# A nanobody against N-acetylglutamate synthase: reading a mixed surface

How does a binder cover exposed hydrophobic side chains when charged ones lie right beside them? This site on N-acetylglutamate synthase from Bacteroidota, built mostly of strands and loops, sets valine and isoleucine among acids and bases. Burying the greasy groups usually pays, but a charge stripped of water needs a new partner.

Target sequence: MINLNNKVFITVENSTHGDTNNQTFFHYLQKGNKVSAKYFGGPIKTGFLSGIIDSNGELNMQYHHVNSKNELLTGVCHSQIQKMIDGKIRIIENWSWTSRTFAKGQSILEEVNDDDKANYLKIATGF

Starting nanobody: QVQLQESGGGLVQAGGSLRLTCALSERTSNLLQLGWFRQPPGKEREFVASLLLLSGRTHYTDSVKGRFTISRDNAENTLYLQMNSLKTEDTAVYYCAAEIALGAGYVPTENYWGQGTQVTVSS

A model of the two together, with the target as the first chain:
């Protein structure tokens, strides 16, 4: 079973209508099949994901965030998880808005290296 | 289908330097990750360094940080590993590896490996 607990990711690609970019960090938590994440950075002021990992190892999540334009946005996200050759995780997110007339798209997250995780922890704790 | 060929290995004294080269047989837009692995005598293959193509970020195993540098020449379709301050424990067969997406959706992926090049560091 893949374990996402306490792993930090960064957006490396997103579709034209997506809000996140390469300055957006995601901090995942997991207990059993329950998965959550918080995200912020770039166009995202504050964001949350909540959902489950299924028996096939795929994520079924709902998200909501406030963007840099102070818009409250919601959506759903189905994600596939890949182990990269260096042992770190890539997440392929297929998202759809639920708070607007439809846009959908795909984003790619990559687990950050140790240096970037340390930088994230400084920012997240408010140093 | 892409093939990987390493070169640049050899015998070097401790403290010396070597530069490994990995030629990729064809260019692909679906390249996600390039990396170097090594297999020391009598041990399993272990991770050394990687380059993430989507972000441009690099990752190194702790024992090589500050001594080894992974880099890519996109024009020549070539991956490099610059190895400085070599130690006898760096002795191994070095392999390059590539992760390539098999479709437009980045799922699934497949890993490709070279045949390896021997690096021997003498004291």
């Amino acid at each position: 079973m893949i374990n996402l607990n306490n792993k930090v990711f960064i957006t490396v690609e997103n579709s034209t209508h997506g809000d996140t970019n390469n300055q957006t960090f995601f901090h995942y938590l997991q207990k059993g099949n329950k998965v959550s994440a918080k995200y912020f950075g770039g166009p995202i002021k504050t964001g949350f994901l909540s959902g489950i990992i299924d028996s096939n190892g795929e994520l079924n999540m709902q998200y909501h965030h406030v963007n840099s334009k102070n818009e409250l946005l919601t959506g759903v996200c189905h994600s596939q998880i890949q182990k990269m050759i260096d042992g770190k995780i890539r997440i392929i997110e297929n998202w759809s808005w639920t708070s607007r007339t439809f846009a959908k798209g795909q984003s790619i997250l990559e687990e950050v290296n140790d240096d970037d995780k340390a930088n994230y922890l400084k920012i997240a704790t408010g140093f | 289908q892409v093939q990987l060929q390493e070169s640049g290995g050899g015998l070097v004294q401790a403290g010396g330097s070597l530069r490994l080269t990995c030629a990729l047989s064809e260019r692909t837009s679906n390249l996600l990750q390039l990396g170097w692995f090594r297999q020391p005598p009598g041990k399993e293959r272990e991770f050394v360094a990687s380059l993430l193509l989507l972000s441009g970020r690099t990752h190194y195993t702790d024992s090589v940080k500050g001594r080894f540098t992974i880099s890519r020449d996109n024009a020549e379709n070539t991956l490099y590993l610059q190895m400085n301050s070599l130690k006898t424990e760096d002795t191994a067969v070095y392999y390059c590896a590539a992760e390539i997406a098999l479709g437009a959706g980045y799922v699934p992926t497949e890993n490709y490996w070279g045949q390896g090049t021997q690096v021997t560091v003498s004291s």

All structures and binding outcomes here are computed predictions, not laboratory measurements. Numbering is sequential along each chain and follows no antibody scheme.

The starting nanobody is the first running best. A variant replaces the running best only by improving on it; otherwise its mutations are dropped.

## The rim and the target's R90

What happens with R57→G/V107→M, which removes a side chain in the binder's CDR2 and lengthens one in CDR3?

Result: Computed binding goes down sharply. R57 forms a salt bridge with the target's D116, and V107 rests against the target's Q80. Glycine cannot keep that bridge, and methionine may fit poorly, but the variant has no reliable modelled placement, so both explanations are inferences.

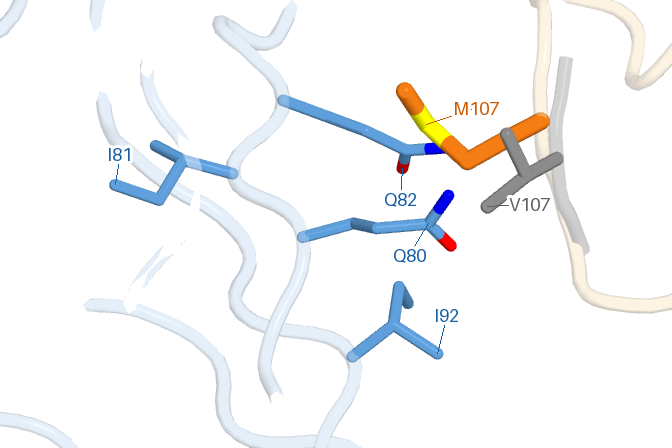
V107→M near the target's Q80, Q82 and I92, with the old side chain gray, the new one orange and target residues blue. Dashes in these pictures mark polar contacts in a single prediction; some don't hold up in repeat predictions, and the text doesn't count them.

How does L32→Y, a lone mutation in CDR1, fare?

Result: It is predicted to be severely damaging. Leucine lies against the target's R90. A ring can stack on arginine, but no convincing complex emerges here, perhaps because tyrosine needs more room.

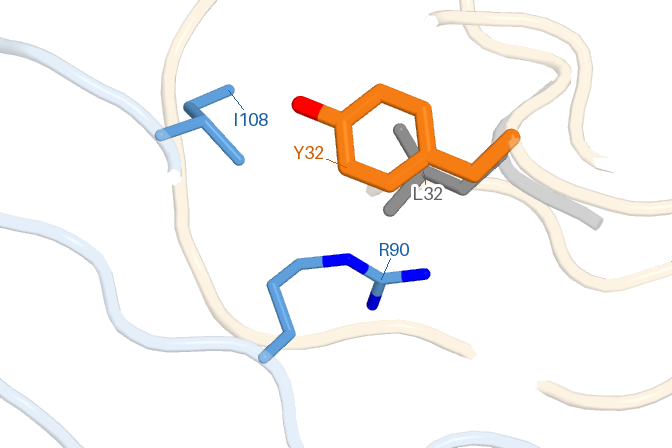
L32→Y beside the target's R90 and I108.

What about adding two lysines to CDR3, with A97→K/G105→K?

Result: Computed binding falls steeply. A97 only grazes the target's I85, as G105 does the target's I92 and Q106. Where the lysines would sit is uncertain, but long, charged side chains may be hard to accommodate beside those isoleucines.

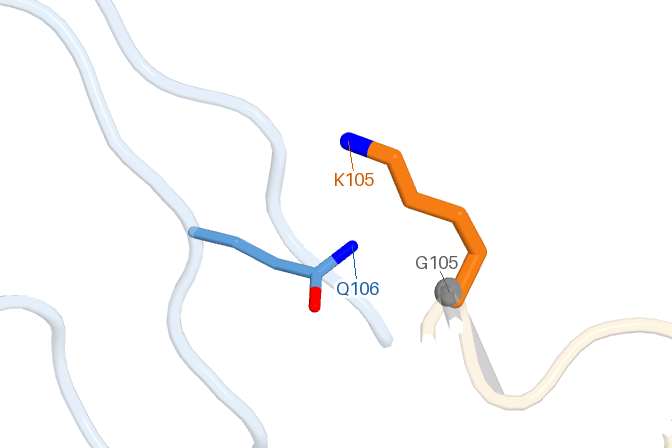
G105→K next to the target's Q106.

## The target's I85–D86 loop and neighboring strands

Suppose side chains shrink in both CDR1 and CDR3: what does Q33→S/Y106→G do?

Result: Computed binding goes down. Q33 touches the target's I85 and hydrogen-bonds to its backbone and to D86 next door. Y106 reaches across the target's strands, hydrogen-bonding to E13, making a backbone hydrogen bond with Q82 and covering I108. The variant cannot be placed with confidence, and the cost cannot be pinned on either mutation.

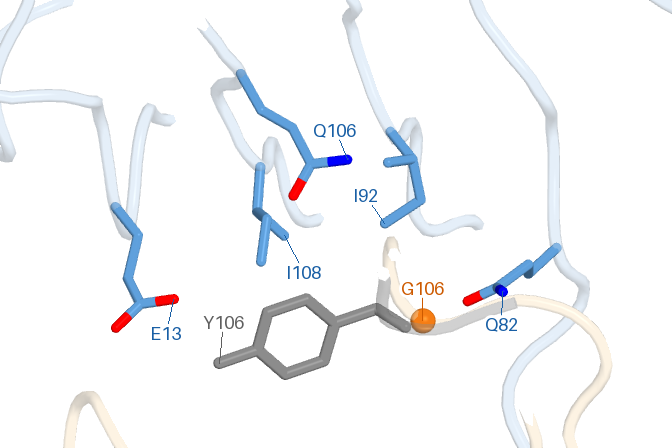
Y106→G, overlaid on the earlier pose, with the target's E13, Q82 and I108.

What follows from Q33→K/S50→K, which puts positive charges in CDR1 and CDR2 near the target's D86?

Result: The pair is predicted to be highly damaging. Both original residues hydrogen-bond to that aspartate, and with lysines the nanobody finds no clear seat. Opposite charge is evidently not enough, possibly because two long cations crowd and repel each other.

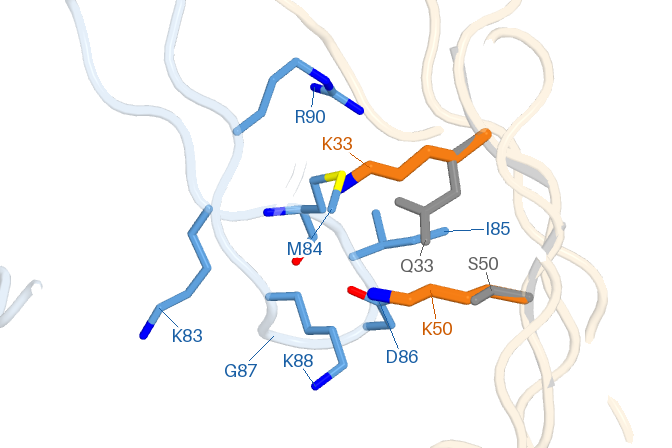
Q33→K/S50→K, laid onto the earlier pose, around the target's I85, D86, K88 and R90.

How does the site respond to S55→D/G105→L, an acid in CDR2 and a hydrophobic residue in CDR3?

Result: Computed binding drops a long way. S55 contacts the target's V12 and hydrogen-bonds to its E110, which an aspartate could repel. Leucine also adds bulk where glycine hardly meets the target. With no trustworthy bound structure, either remains a possible cause.

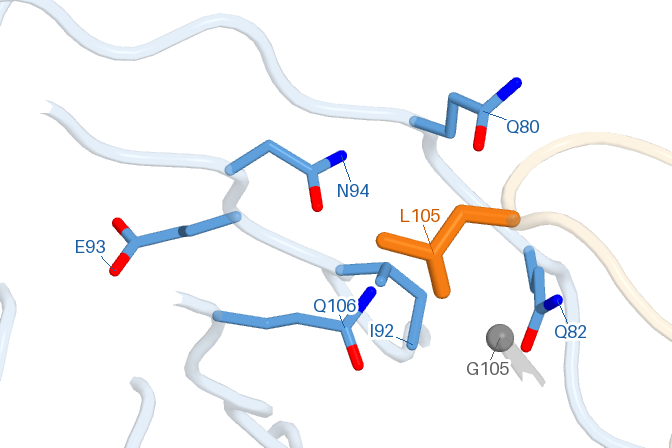
G105→L, superimposed on the earlier pose, near the target's Q80, I92 and Q106.

What if CDR3 trades a charge for a ring, with E99→Y?

Result: The trade is predicted to be damaging. E99 forms a salt bridge with the target's R90, which neutral tyrosine cannot reproduce. That loss is the likely explanation, although the new contacts are unresolved.

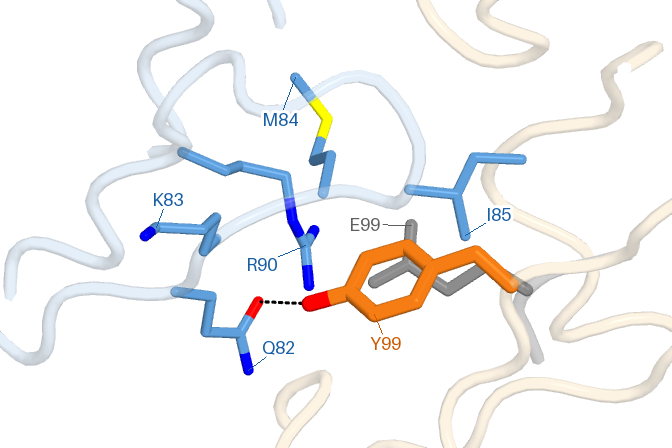
E99→Y with the target's M84, I85 and R90.

Where does Y106→N/T109→H, two polar mutations in CDR3, take the design?

Result: Computed binding goes far down, leaving no dependable pose. Asparagine is probably too short to span the target's E13 and I108 as tyrosine does. T109 merely brushes the target's Q82, but a bulkier histidine may contribute too.

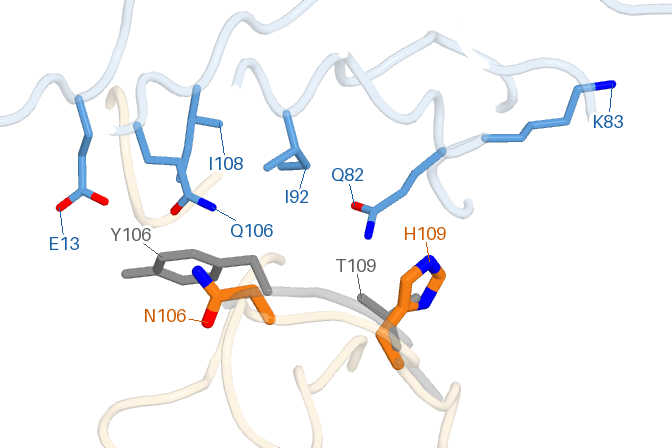
Y106→N/T109→H, overlaid on the earlier pose, with the target's E13, Q82 and I108.

Does it matter if size changes little and charge not at all, as in S55→N/T109→V?

Result: Yes, the predicted damage is large. Asparagine may not match serine's hydrogen bond to the target's E110, and valine removes a hydroxyl near the target's Q82. No credible complex is modelled, and the old contacts do not fully explain so big an effect.

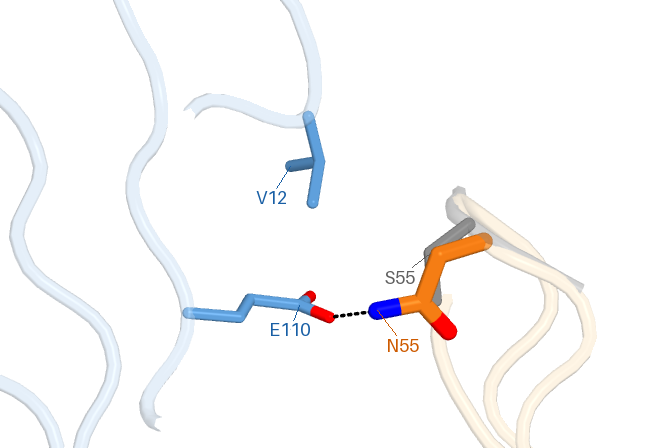
S55→N beside the target's V12 and E110.

## CDR3 along the strands

What comes of G105→N/Y106→R, an amide and a positive charge side by side in CDR3?

Result: Computed binding goes up greatly, and this variant becomes the running best. On the target, R106 keeps the backbone hydrogen bond with Q82 and the packing against I108, while a salt bridge to E13 replaces tyrosine's hydrogen bond. N105 settles against the target's Q106. Arginine plausibly suits this spot by offering both a hydrocarbon stem and a charged tip, though neither mutation is tested alone.

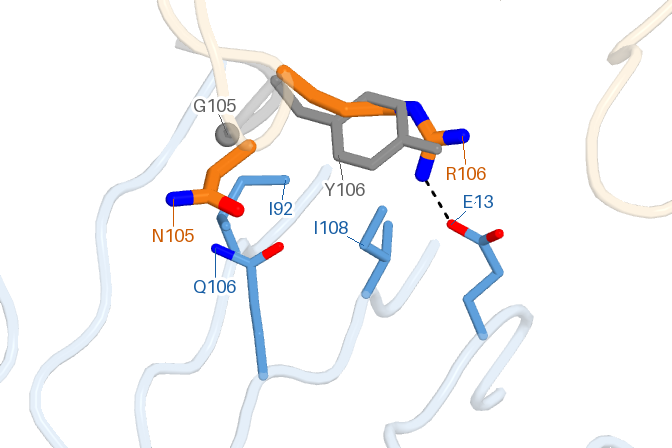
G105→N/Y106→R among the target's E13, I92, Q106 and I108.

With N105 and R106 carried forward, what is the effect of L32→Q/N111→F?

Result: A large loss of computed binding follows. Glutamine makes the contact with the target's R90 more polar, while phenylalanine enlarges a CDR3 residue already touching the target's I85. Either could disturb the fit, and the bound arrangement becomes uncertain.

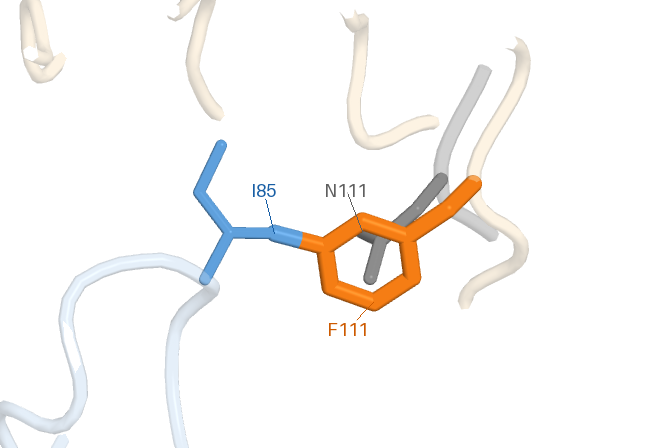
N111→F next to the target's I85.

What about L32→Y/S55→T, a ring in CDR1 and an extra methyl group in CDR2?

Result: This is predicted to be very damaging, with no well-defined complex. Tyrosine beside the target's R90 is costly by itself in the starting design, so it may suffice here. Threonine's effect near the target's V12 and E110 cannot be separated out.

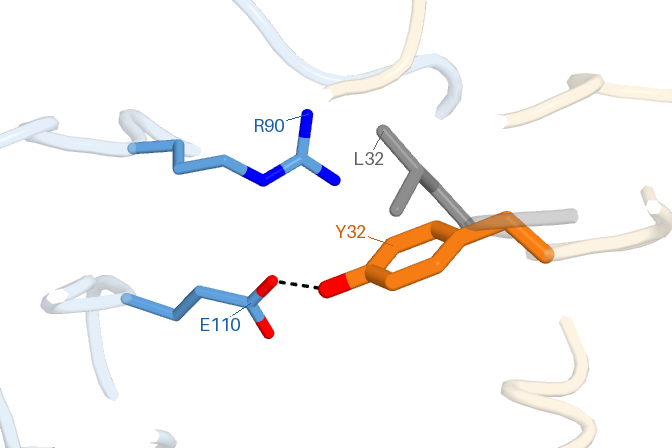
L32→Y with the target's R90 and E110.

How do branched hydrophobic residues fare beside the target's isoleucines, in R106→V/N111→I?

Result: Computed binding goes down heavily. Valine cannot keep arginine's salt bridge to the target's E13, and isoleucine changes the shape presented to its I85. The variant has no secure placement, and any added hydrophobic contact apparently fails to compensate.

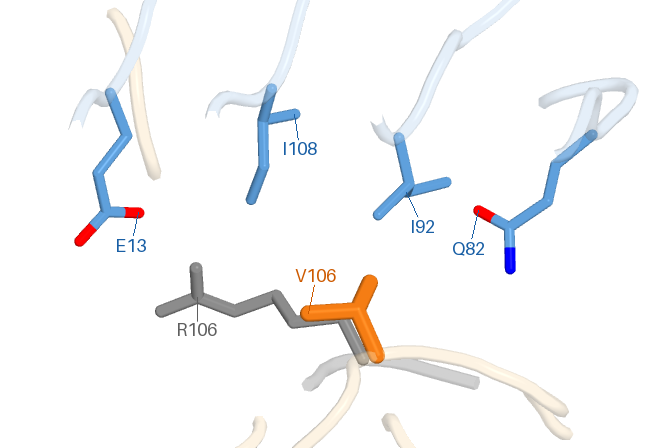
R106→V near the target's E13, Q82 and I108.

## Around the target's D86, R90 and E110

What does Q33→S do on its own?

Result: It is predicted to be advantageous and enters the running best. Serine gives up the hydrogen bonds to the target's I85 backbone and D86, and only skims its I85 and R90. Elsewhere, the binder's N105 gains a hydrogen bond to the target's Q106. The local contacts do not explain the gain; a small shift of the whole nanobody might.

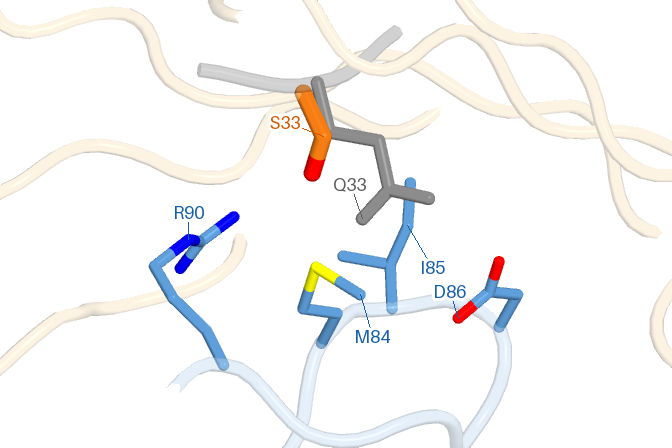
Q33→S by the target's M84, I85, D86 and R90.

What if glutamine returns while a CDR2 leucine shrinks, in S33→Q/L52→S?

Result: Computed binding goes up, giving a new running best. Q33 recovers its hydrogen bonds and lies against the target's M84 and I85. Where L52 pressed on the target's M84 and E110, S52 hydrogen-bonds to that glutamate. Meanwhile, the binder's S55 and N105 lose their hydrogen bonds to the target.

Only L52→S separates this design from the G105→N/Y106→R variant, so it accounts for the gain over that one. A hydroxyl is probably a better neighbor for a carboxylate than leucine is.

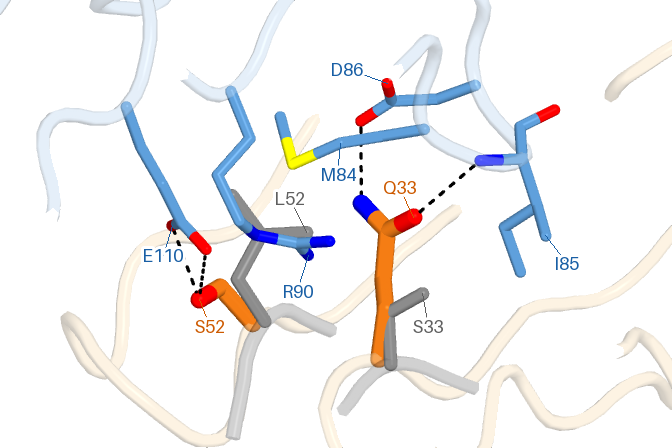
S33→Q/L52→S with the target's M84, I85, D86 and E110.

How does S52→D/N105→Y, an acid in CDR2 and a ring in CDR3, compare?

Result: The combination is predicted to be strongly damaging. Aspartate would face the target's E110 with a like charge, and tyrosine may be too large where N105 now lightly touches the target's I92 and Q106. Neither idea can be checked without a reliable pose.

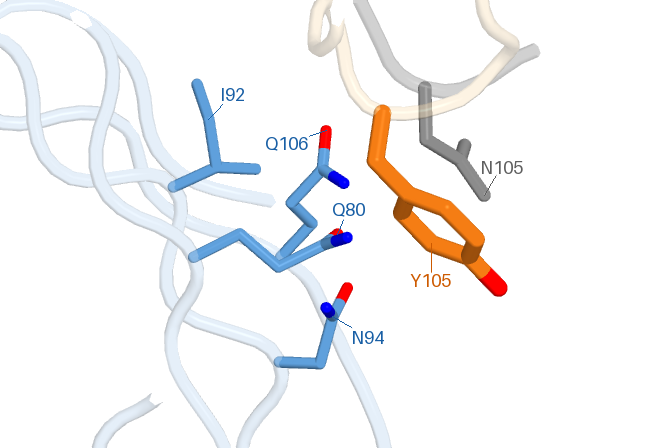
N105→Y, laid onto the earlier pose, near the target's I92, N94 and Q106.

And what of S55→R/E99→D, which lengthens a CDR2 side chain and shortens one in CDR3?

Result: Computed binding goes down. R55 touches the target's I10 as well as V12. D99 keeps the salt bridge to the target's R90 and meets its I85, and the binder's V107 gains contact with the target's I92. These added contacts do not explain the decline, and they warn that touching more is not necessarily fitting better.

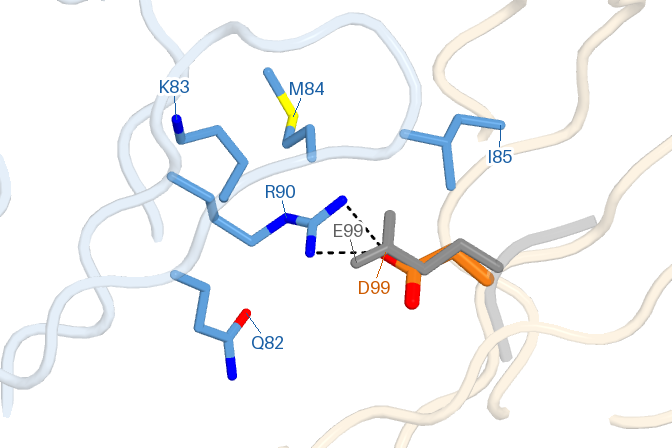
E99→D beside the target's M84, I85 and R90.

## The whole interface

The best design overall carries L52→S/G105→N/Y106→R. Its computed binding is far above that of the start, and its interface is modelled with confidence.

Final sequence: QVQLQESGGGLVQAGGSLRLTCALSERTSNLLQLGWFRQPPGKEREFVASLSLLSGRTHYTDSVKGRFTISRDNAENTLYLQMNSLKTEDTAVYYCAAEIALGANRVPTENYWGQGTQVTVSS

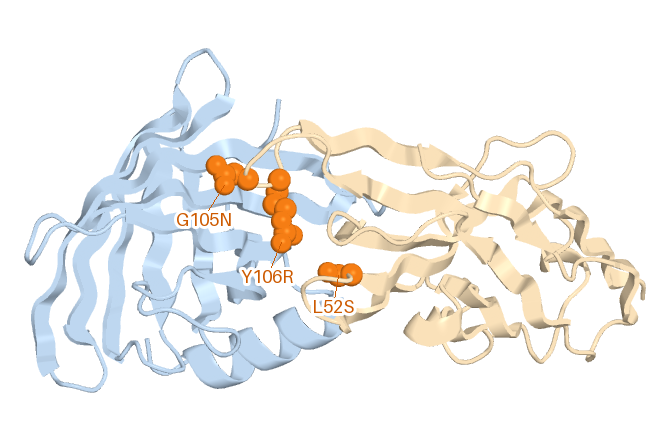
The final complex, with the target pale blue, the binder pale orange and the side chains that differ from the start as orange spheres.

So what does this target want? The predictions favor a well-sized partner for each charge: the binder's R106 for the target's E13, R57 for its D116, E99 for its R90, and the small hydroxyls of S50 and S52 for its D86 and E110. The binder's Q33 also bonds to the target's loop, although serine can serve at that position.

Around these polar contacts, the favored design keeps nonpolar packing: L32 on the target's R90, L54 on its V12 and I108, V107 on its Q80, and framework residues F37 and F47 on its I85 and D86. It also keeps modest side chains at S55 and N105.

The predictions argue most directly against tyrosine at binder positions 32 and 99. Less certainly, because the mutations come in pairs, they disfavor acids facing the target's E110, lysines crowded around its D86, bulky residues at binder positions 105 and 111, and short ones at binder position 106.